# A Minibinder for a GCN5 Family Acetyltransferase, Step by Step

Our starting design is an 80-residue minibinder with two helices and an N-terminal loop. Its second helix supplies most of the contacts with the target, a GCN5 family acetyltransferase from Pseudoalteromonas, while the loop runs alongside a target strand. Every structure and outcome we consider is computed, and none is measured at the bench.

Here is the target: MKAETIIRKAREQDVPCLSVLSSKVWLATYAKEGVKPEYADFVVNNFNTESFLQDINSLDKTILVAEQEGILQGYLLANKQSHYQGQSEFGYEIDRLYVDAQFKGLGIGKALLQRCQNELGPKFWLYTWVENDANDFYKHLGLTNIGQLTFDFHGVKIQNWVYSSVRLA

And here is the starting design: SIVEFPAAEGDPSFQRVKALADGTEDRLLAVEARMERRGAAGASREQREEDEAELKRLQRLLAMYKDMMRRRHKRNQQQQ

On helix 2, the binder's Met64 and Met68 settle among the target's Trp26, Tyr30, Tyr39 and Phe42, flanked by salt bridges from binder Arg57 and Lys74. The binder's loop makes backbone hydrogen bonds with target Gln148, Thr150 and Asp152, and helix 1 leans against target Phe153, His154 and Val156. Each step is compared with the best design so far, which we call the parent sequence.

## 1. R57L and D67T

We begin with R57L and D67T in helix 2, and predicted binding is far weaker. In the parent, Arg57 forms a salt bridge with target Glu33, and Asp67 hydrogen-bonds to target Trp26. The variant cannot be placed reliably, and losing either polar contact could be responsible.

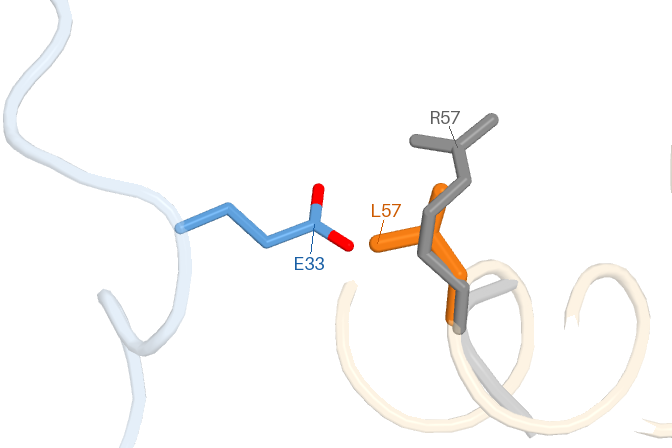
R57L laid onto the parent's pose, with the old side chain in gray, the new one in orange and target Glu33 in blue. Dashes in these pictures mark polar contacts in a single prediction; a bond that most other predictions lack is treated as absent in the text.

## 2. V3A and E25K

V3A in the loop and E25K in helix 1 leave the ranking essentially unchanged. Binder Ala3 preserves the backbone bonds to target Thr150 and Asp152, along with the contact to target Phe151. Binder Lys25 hydrogen-bonds to the backbone of target Gly155, which glutamate only grazes. Neither substitution is kept.

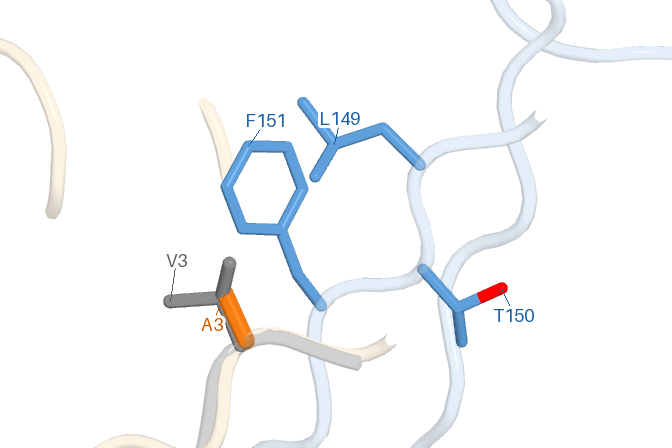
V3A beside target Leu149, Thr150 and Phe151.

## 3. L61R

L61R, in helix 2, brings a large predicted loss. The parent's Leu61 only brushes target Tyr39, and the variant's placement is uncertain, so the contacts explain little. Perhaps a long, charged side chain fits poorly beside the aromatic patch.

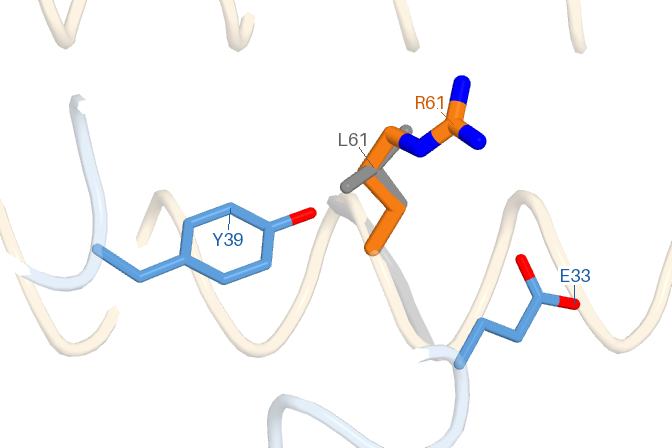
L61R laid onto the parent's pose, near target Glu33 and Tyr39.

## 4. H73M

With H73M, late in helix 2, the design ranks about level with the parent. Histidine and methionine both rest against target Phe153, and binder Arg70 now touches that ring too. Either side chain seems to serve, and the parent sequence stands.

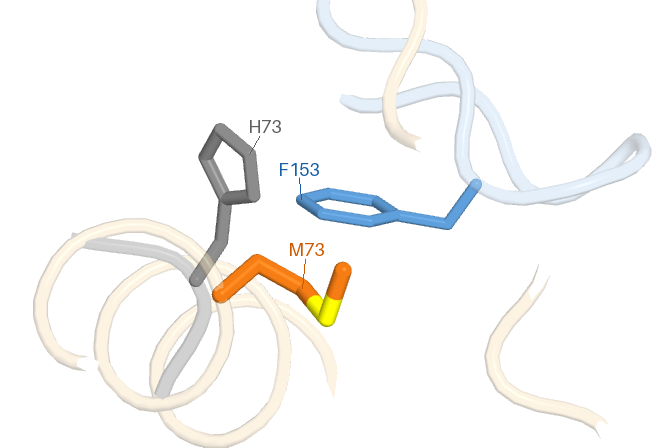
H73M next to target Phe153.

## 5. A7L and K74R

Next come A7L in the loop and K74R in helix 2, which together rank far lower. The parent's Ala7 touches target His154, while its Lys74 bridges target Glu93 and Asp95. Arginine keeps the charge, so the extra bulk of either substitution may be at fault, but we have no dependable structure to check.

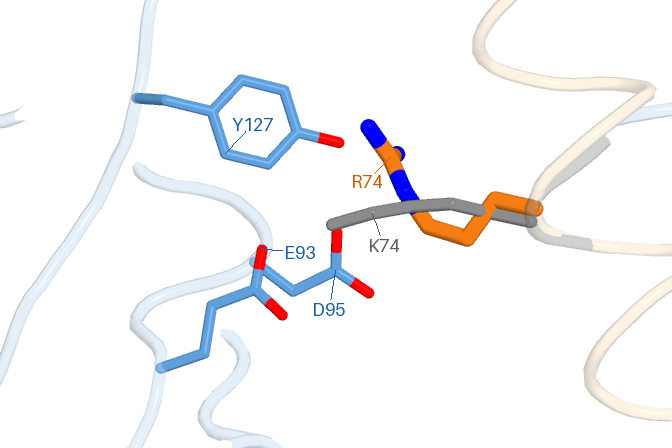
K74R laid onto the parent's pose, with target Glu93, Asp95 and Tyr127.

## 6. K74Y

K74Y, on its own, ranks worse. The new arrangement is uncertain, but a neutral tyrosine cannot replace the lysine's salt bridges to target Glu93 and Asp95. We can infer that this acidic pair prefers a positive partner.

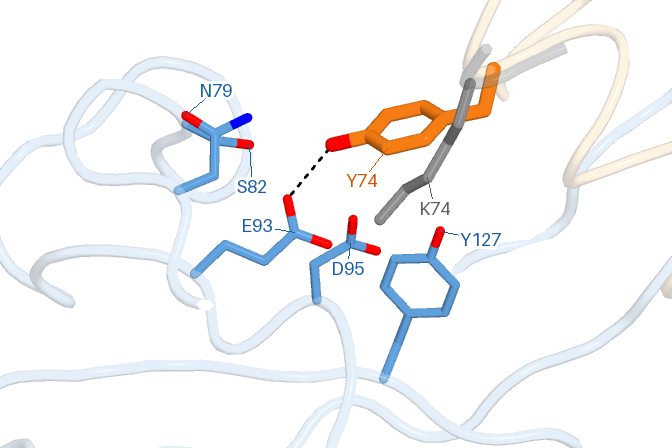
K74Y among target Asn79, Ser82, Glu93, Asp95 and Tyr127.

## 7. A63T and M64I

A63T and M64I, midway along helix 2, are predicted to destabilize the complex greatly. The parent's Ala63 meets target Trp129, and its Met64 lies among target Trp26, Tyr30 and Tyr39. Both replacements branch near the backbone, which may suit neither the helix nor these rings, though the new contacts are unresolved.

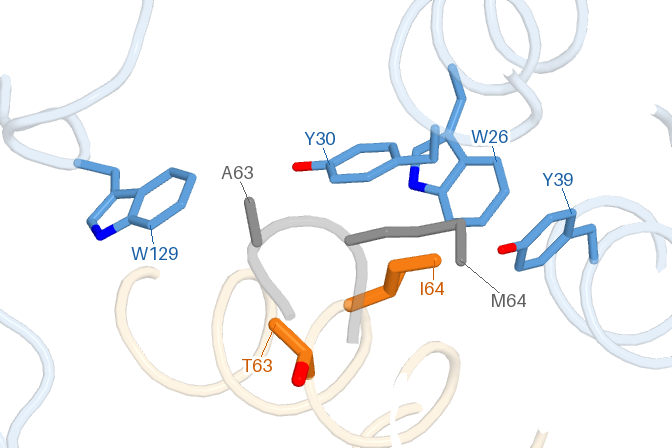
M64I and A63T with target Trp26, Tyr30, Tyr39 and Trp129.

## 8. D67E and H73R

Pairing D67E with H73R in helix 2 gives much weaker predicted binding. No trustworthy placement emerges. Glutamate may be too long to reproduce the hydrogen bond from binder Asp67 to target Trp26, or arginine may sit poorly against target Phe153, where methionine is tolerated.

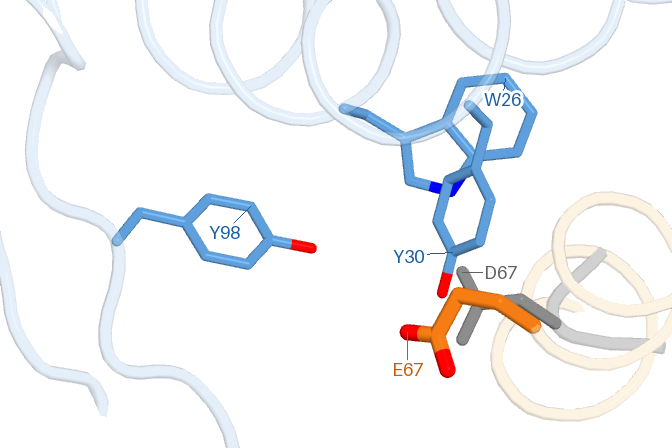
D67E laid onto the parent's pose, with target Trp26, Tyr30 and Tyr98.

## 9. L20N

Over in helix 1, L20N ranks far worse. The parent's Leu20 lies against target Glu38, and the variant has no reliable fit. Asparagine offers less nonpolar surface and is a poorer helix former, and either property could matter.

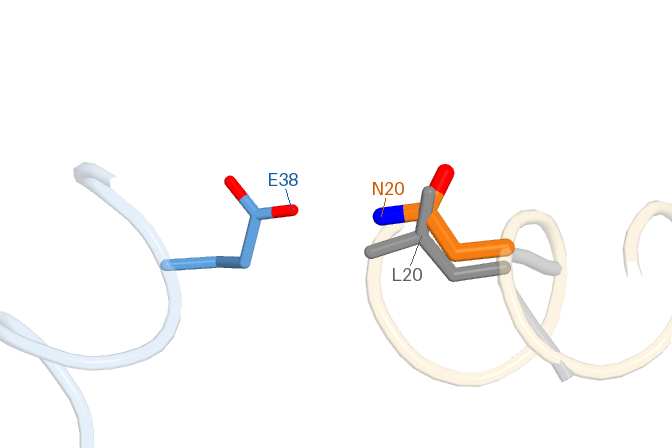
L20N laid onto the parent's pose, beside target Glu38.

## 10. R60Q

R60Q, in helix 2, produces a large predicted loss. The parent's Arg60 lies along target Lys32 despite their shared charge. Its reach may therefore count for more than any repulsion, although we cannot say where the shorter glutamine sits.

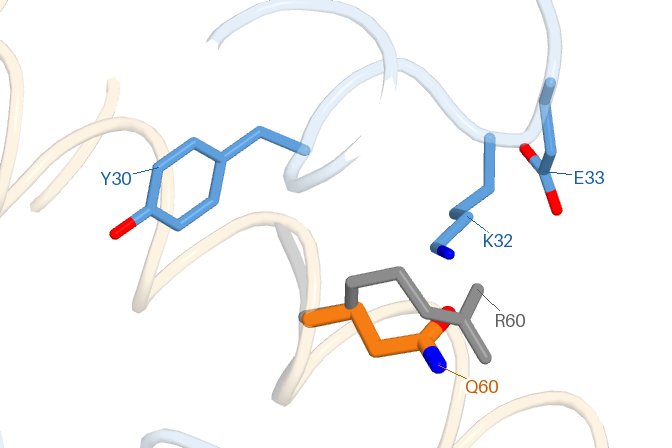
R60Q laid onto the parent's pose, near target Tyr30, Lys32 and Glu33.

## 11. K18M and M69L

K18M in helix 1 and M69L in helix 2 rank much lower. Both original residues touch target Val156, and the lysine also meets target His154. Reshaping them may disturb this corner, but the variant's structure is too uncertain to tell us.

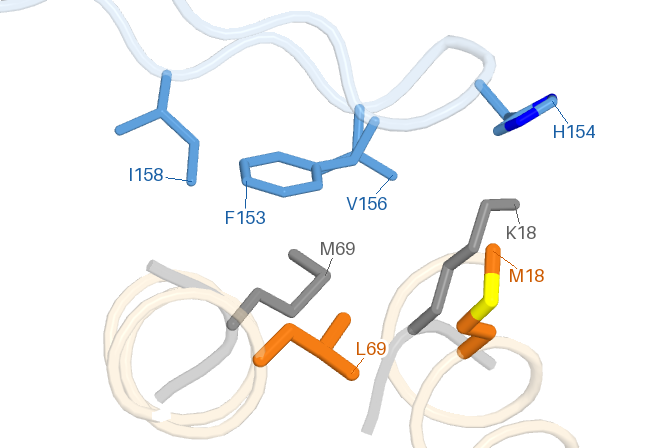
K18M and M69L laid onto the parent's pose, with target Phe153, His154, Val156 and Ile158.

## 12. E25A

E25A, in helix 1, gives a large predicted gain. Where glutamate merely skims target Gly155, alanine nestles against target Phe153 and Val156. Binder Ala21 and Asp22 gain contacts with target Phe153 and His154, respectively. The binder's loop gives up hydrogen bonds to target Gln85 and Asp152, but its Glu4 also escapes that aspartate's like charge.

Recall that lysine here, alongside V3A, makes no real difference. A small, nonpolar side chain probably lets the helix settle closer. E25A enters the parent sequence.

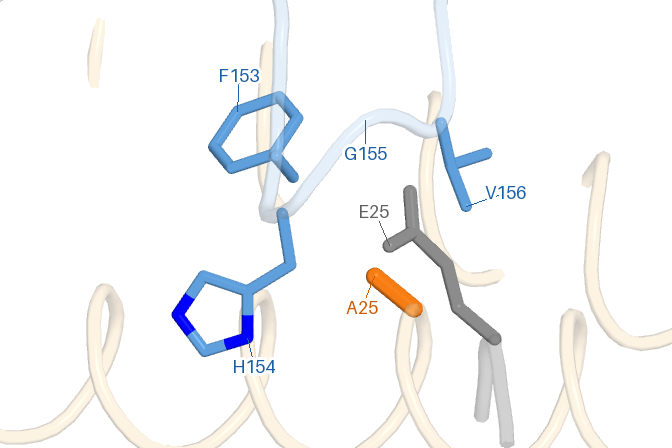
E25A with target Phe153, His154, Gly155 and Val156.

## 13. F5S and D26A

F5S in the loop and D26A in helix 1 rank far worse than the new parent. Binder Phe5 had been resting on target Phe151 and Phe153, with binder Asp26 hydrogen-bonded to target His154. Neither replacement holds a consistent contact, and the loop's backbone bonds to target Thr150 disappear. Both substitutions may contribute.

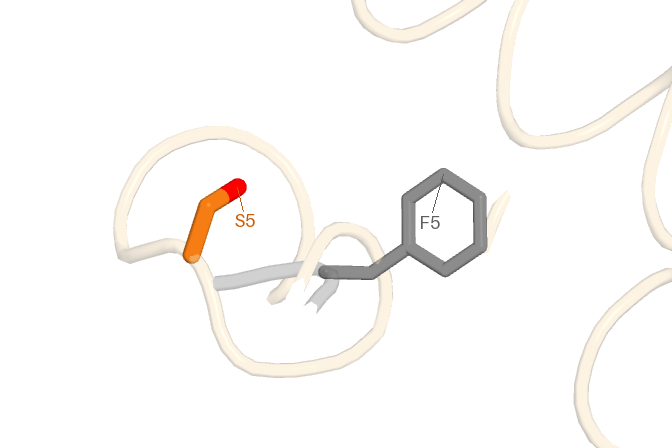
F5S with the parent laid onto the new pose, and no target residue near enough to draw.

## 14. F5R

With F5R alone, predicted binding is much weaker. The arginine cannot be located with confidence, but the lost ring is the one that meets target Phe151 and Phe153. Together with the previous step, this suggests the loop needs a hydrophobic anchor.

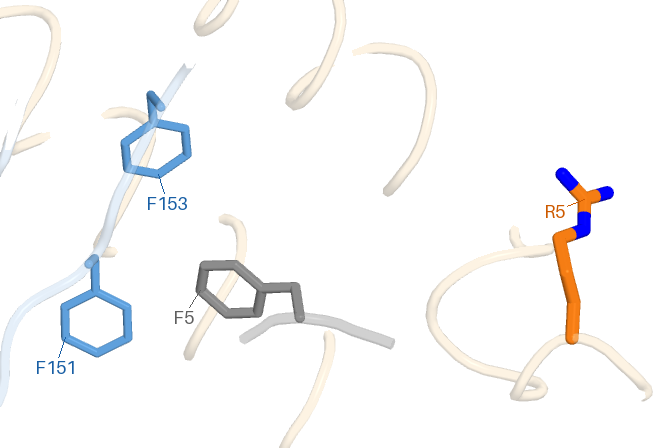
F5R laid onto the parent's pose, beside target Phe151 and Phe153.

## 15. S13E and Q59F

S13E in helix 1 and Q59F in helix 2 rank higher. Binder Gln59 hardly reaches target Trp129 and Ile158, whereas phenylalanine presses against target Val156 and Ile158. Binder Ser13 has no lasting contact, and glutamate there approaches the like charge of target Asp41. The hydrophobic contact is a plausible explanation, though it is not tested separately. Both substitutions carry forward.

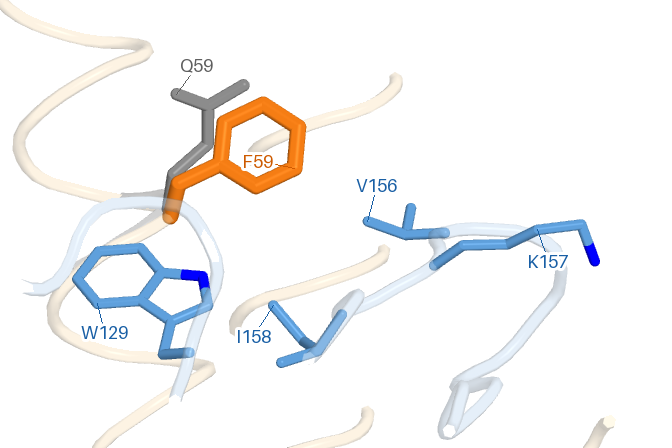
Q59F with target Trp129, Val156, Lys157 and Ile158.

## 16. L28I and R71M

L28I in helix 1 and R71M in helix 2 are predicted to stabilize the complex. Binder position 28 touches target Val156 either way. The parent's Arg71 bonds with target Asp95 and Tyr98 but sits near the positive target Arg96. Methionine trades these interactions for contacts with target Trp26, Asn46 and Phe47, while retaining target Phe42.

Nearby, binder Arg75 gains a hydrogen bond to target Gln54, and binder Arg70 loses one to target Tyr127. The aromatic pocket may prefer a nonpolar occupant, but the gain belongs to the pair, and we keep both.

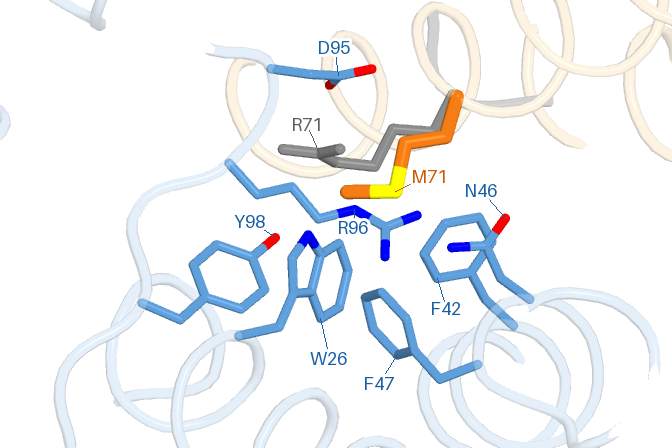
R71M among target Trp26, Phe42, Asn46, Phe47, Asp95, Arg96 and Tyr98.

## 17. D26I and I28M

D26I and I28M, both in helix 1, bring a predicted loss. Isoleucine scarcely reaches target His154 and forfeits the hydrogen bond from binder Asp26, although binder Asp22 picks one up. Binder Met28 still touches target Val156. The replacement bond may be a poorer one, or methionine may fit less well, and the parent sequence stays.

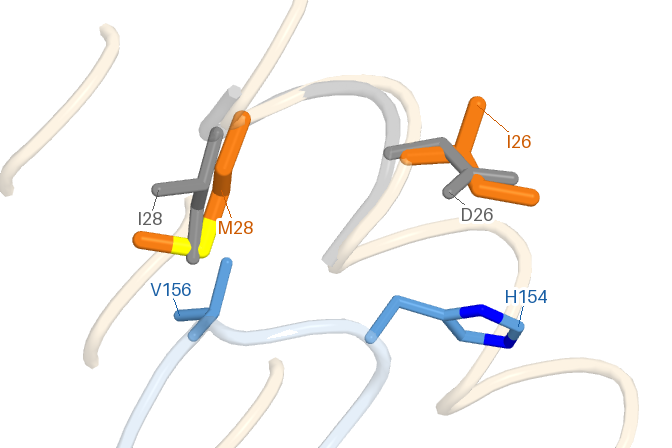
I28M and D26I beside target His154 and Val156.

## The resulting design and what the target wants

The best design overall comes from step 16. It carries S13E, E25A, L28I, Q59F and R71M, ranks far higher than the start, and has a confidently predicted interface.

Here is its sequence: SIVEFPAAEGDPEFQRVKALADGTADRILAVEARMERRGAAGASREQREEDEAELKRLFRLLAMYKDMMRMRHKRNQQQQ

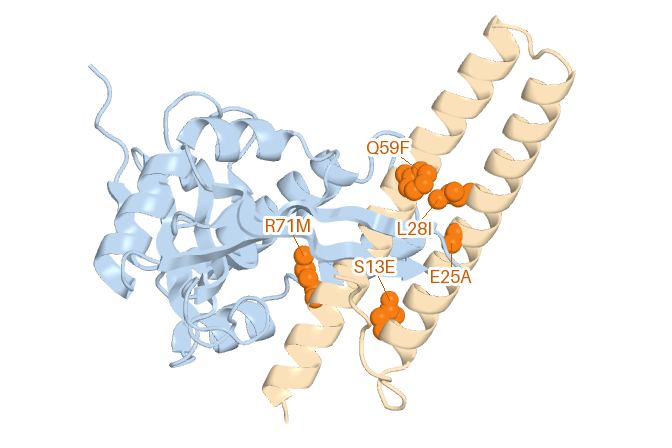
The whole final complex, with the target in pale blue, the binder in pale orange and side chains that differ from the start as orange spheres.

So what do the predictions favor? At the center, they favor methionines at binder positions 64, 68 and 71 against the aromatic patch around target Trp26, with binder Asp67 supplying a hydrogen bond. Along the target's stretch from Phe151 to Ile158, they favor nonpolar side chains sized to fit: a small alanine at binder position 25 and phenylalanines at 5 and 59. Around the edges, they favor keeping the salt bridges of binder Arg57 and Lys74, the hydrogen bond of binder Asp26, and the loop's backbone pairing.

Paired substitutions caution, tentatively, against branching at binder positions 63 and 64 and against altering binder Asp67. Single substitutions give the clearer predictions of what to avoid in the binder: arginine in place of Phe5 or Leu61, a shorter amide in place of Leu20 or Arg60, and a neutral ring in place of Lys74.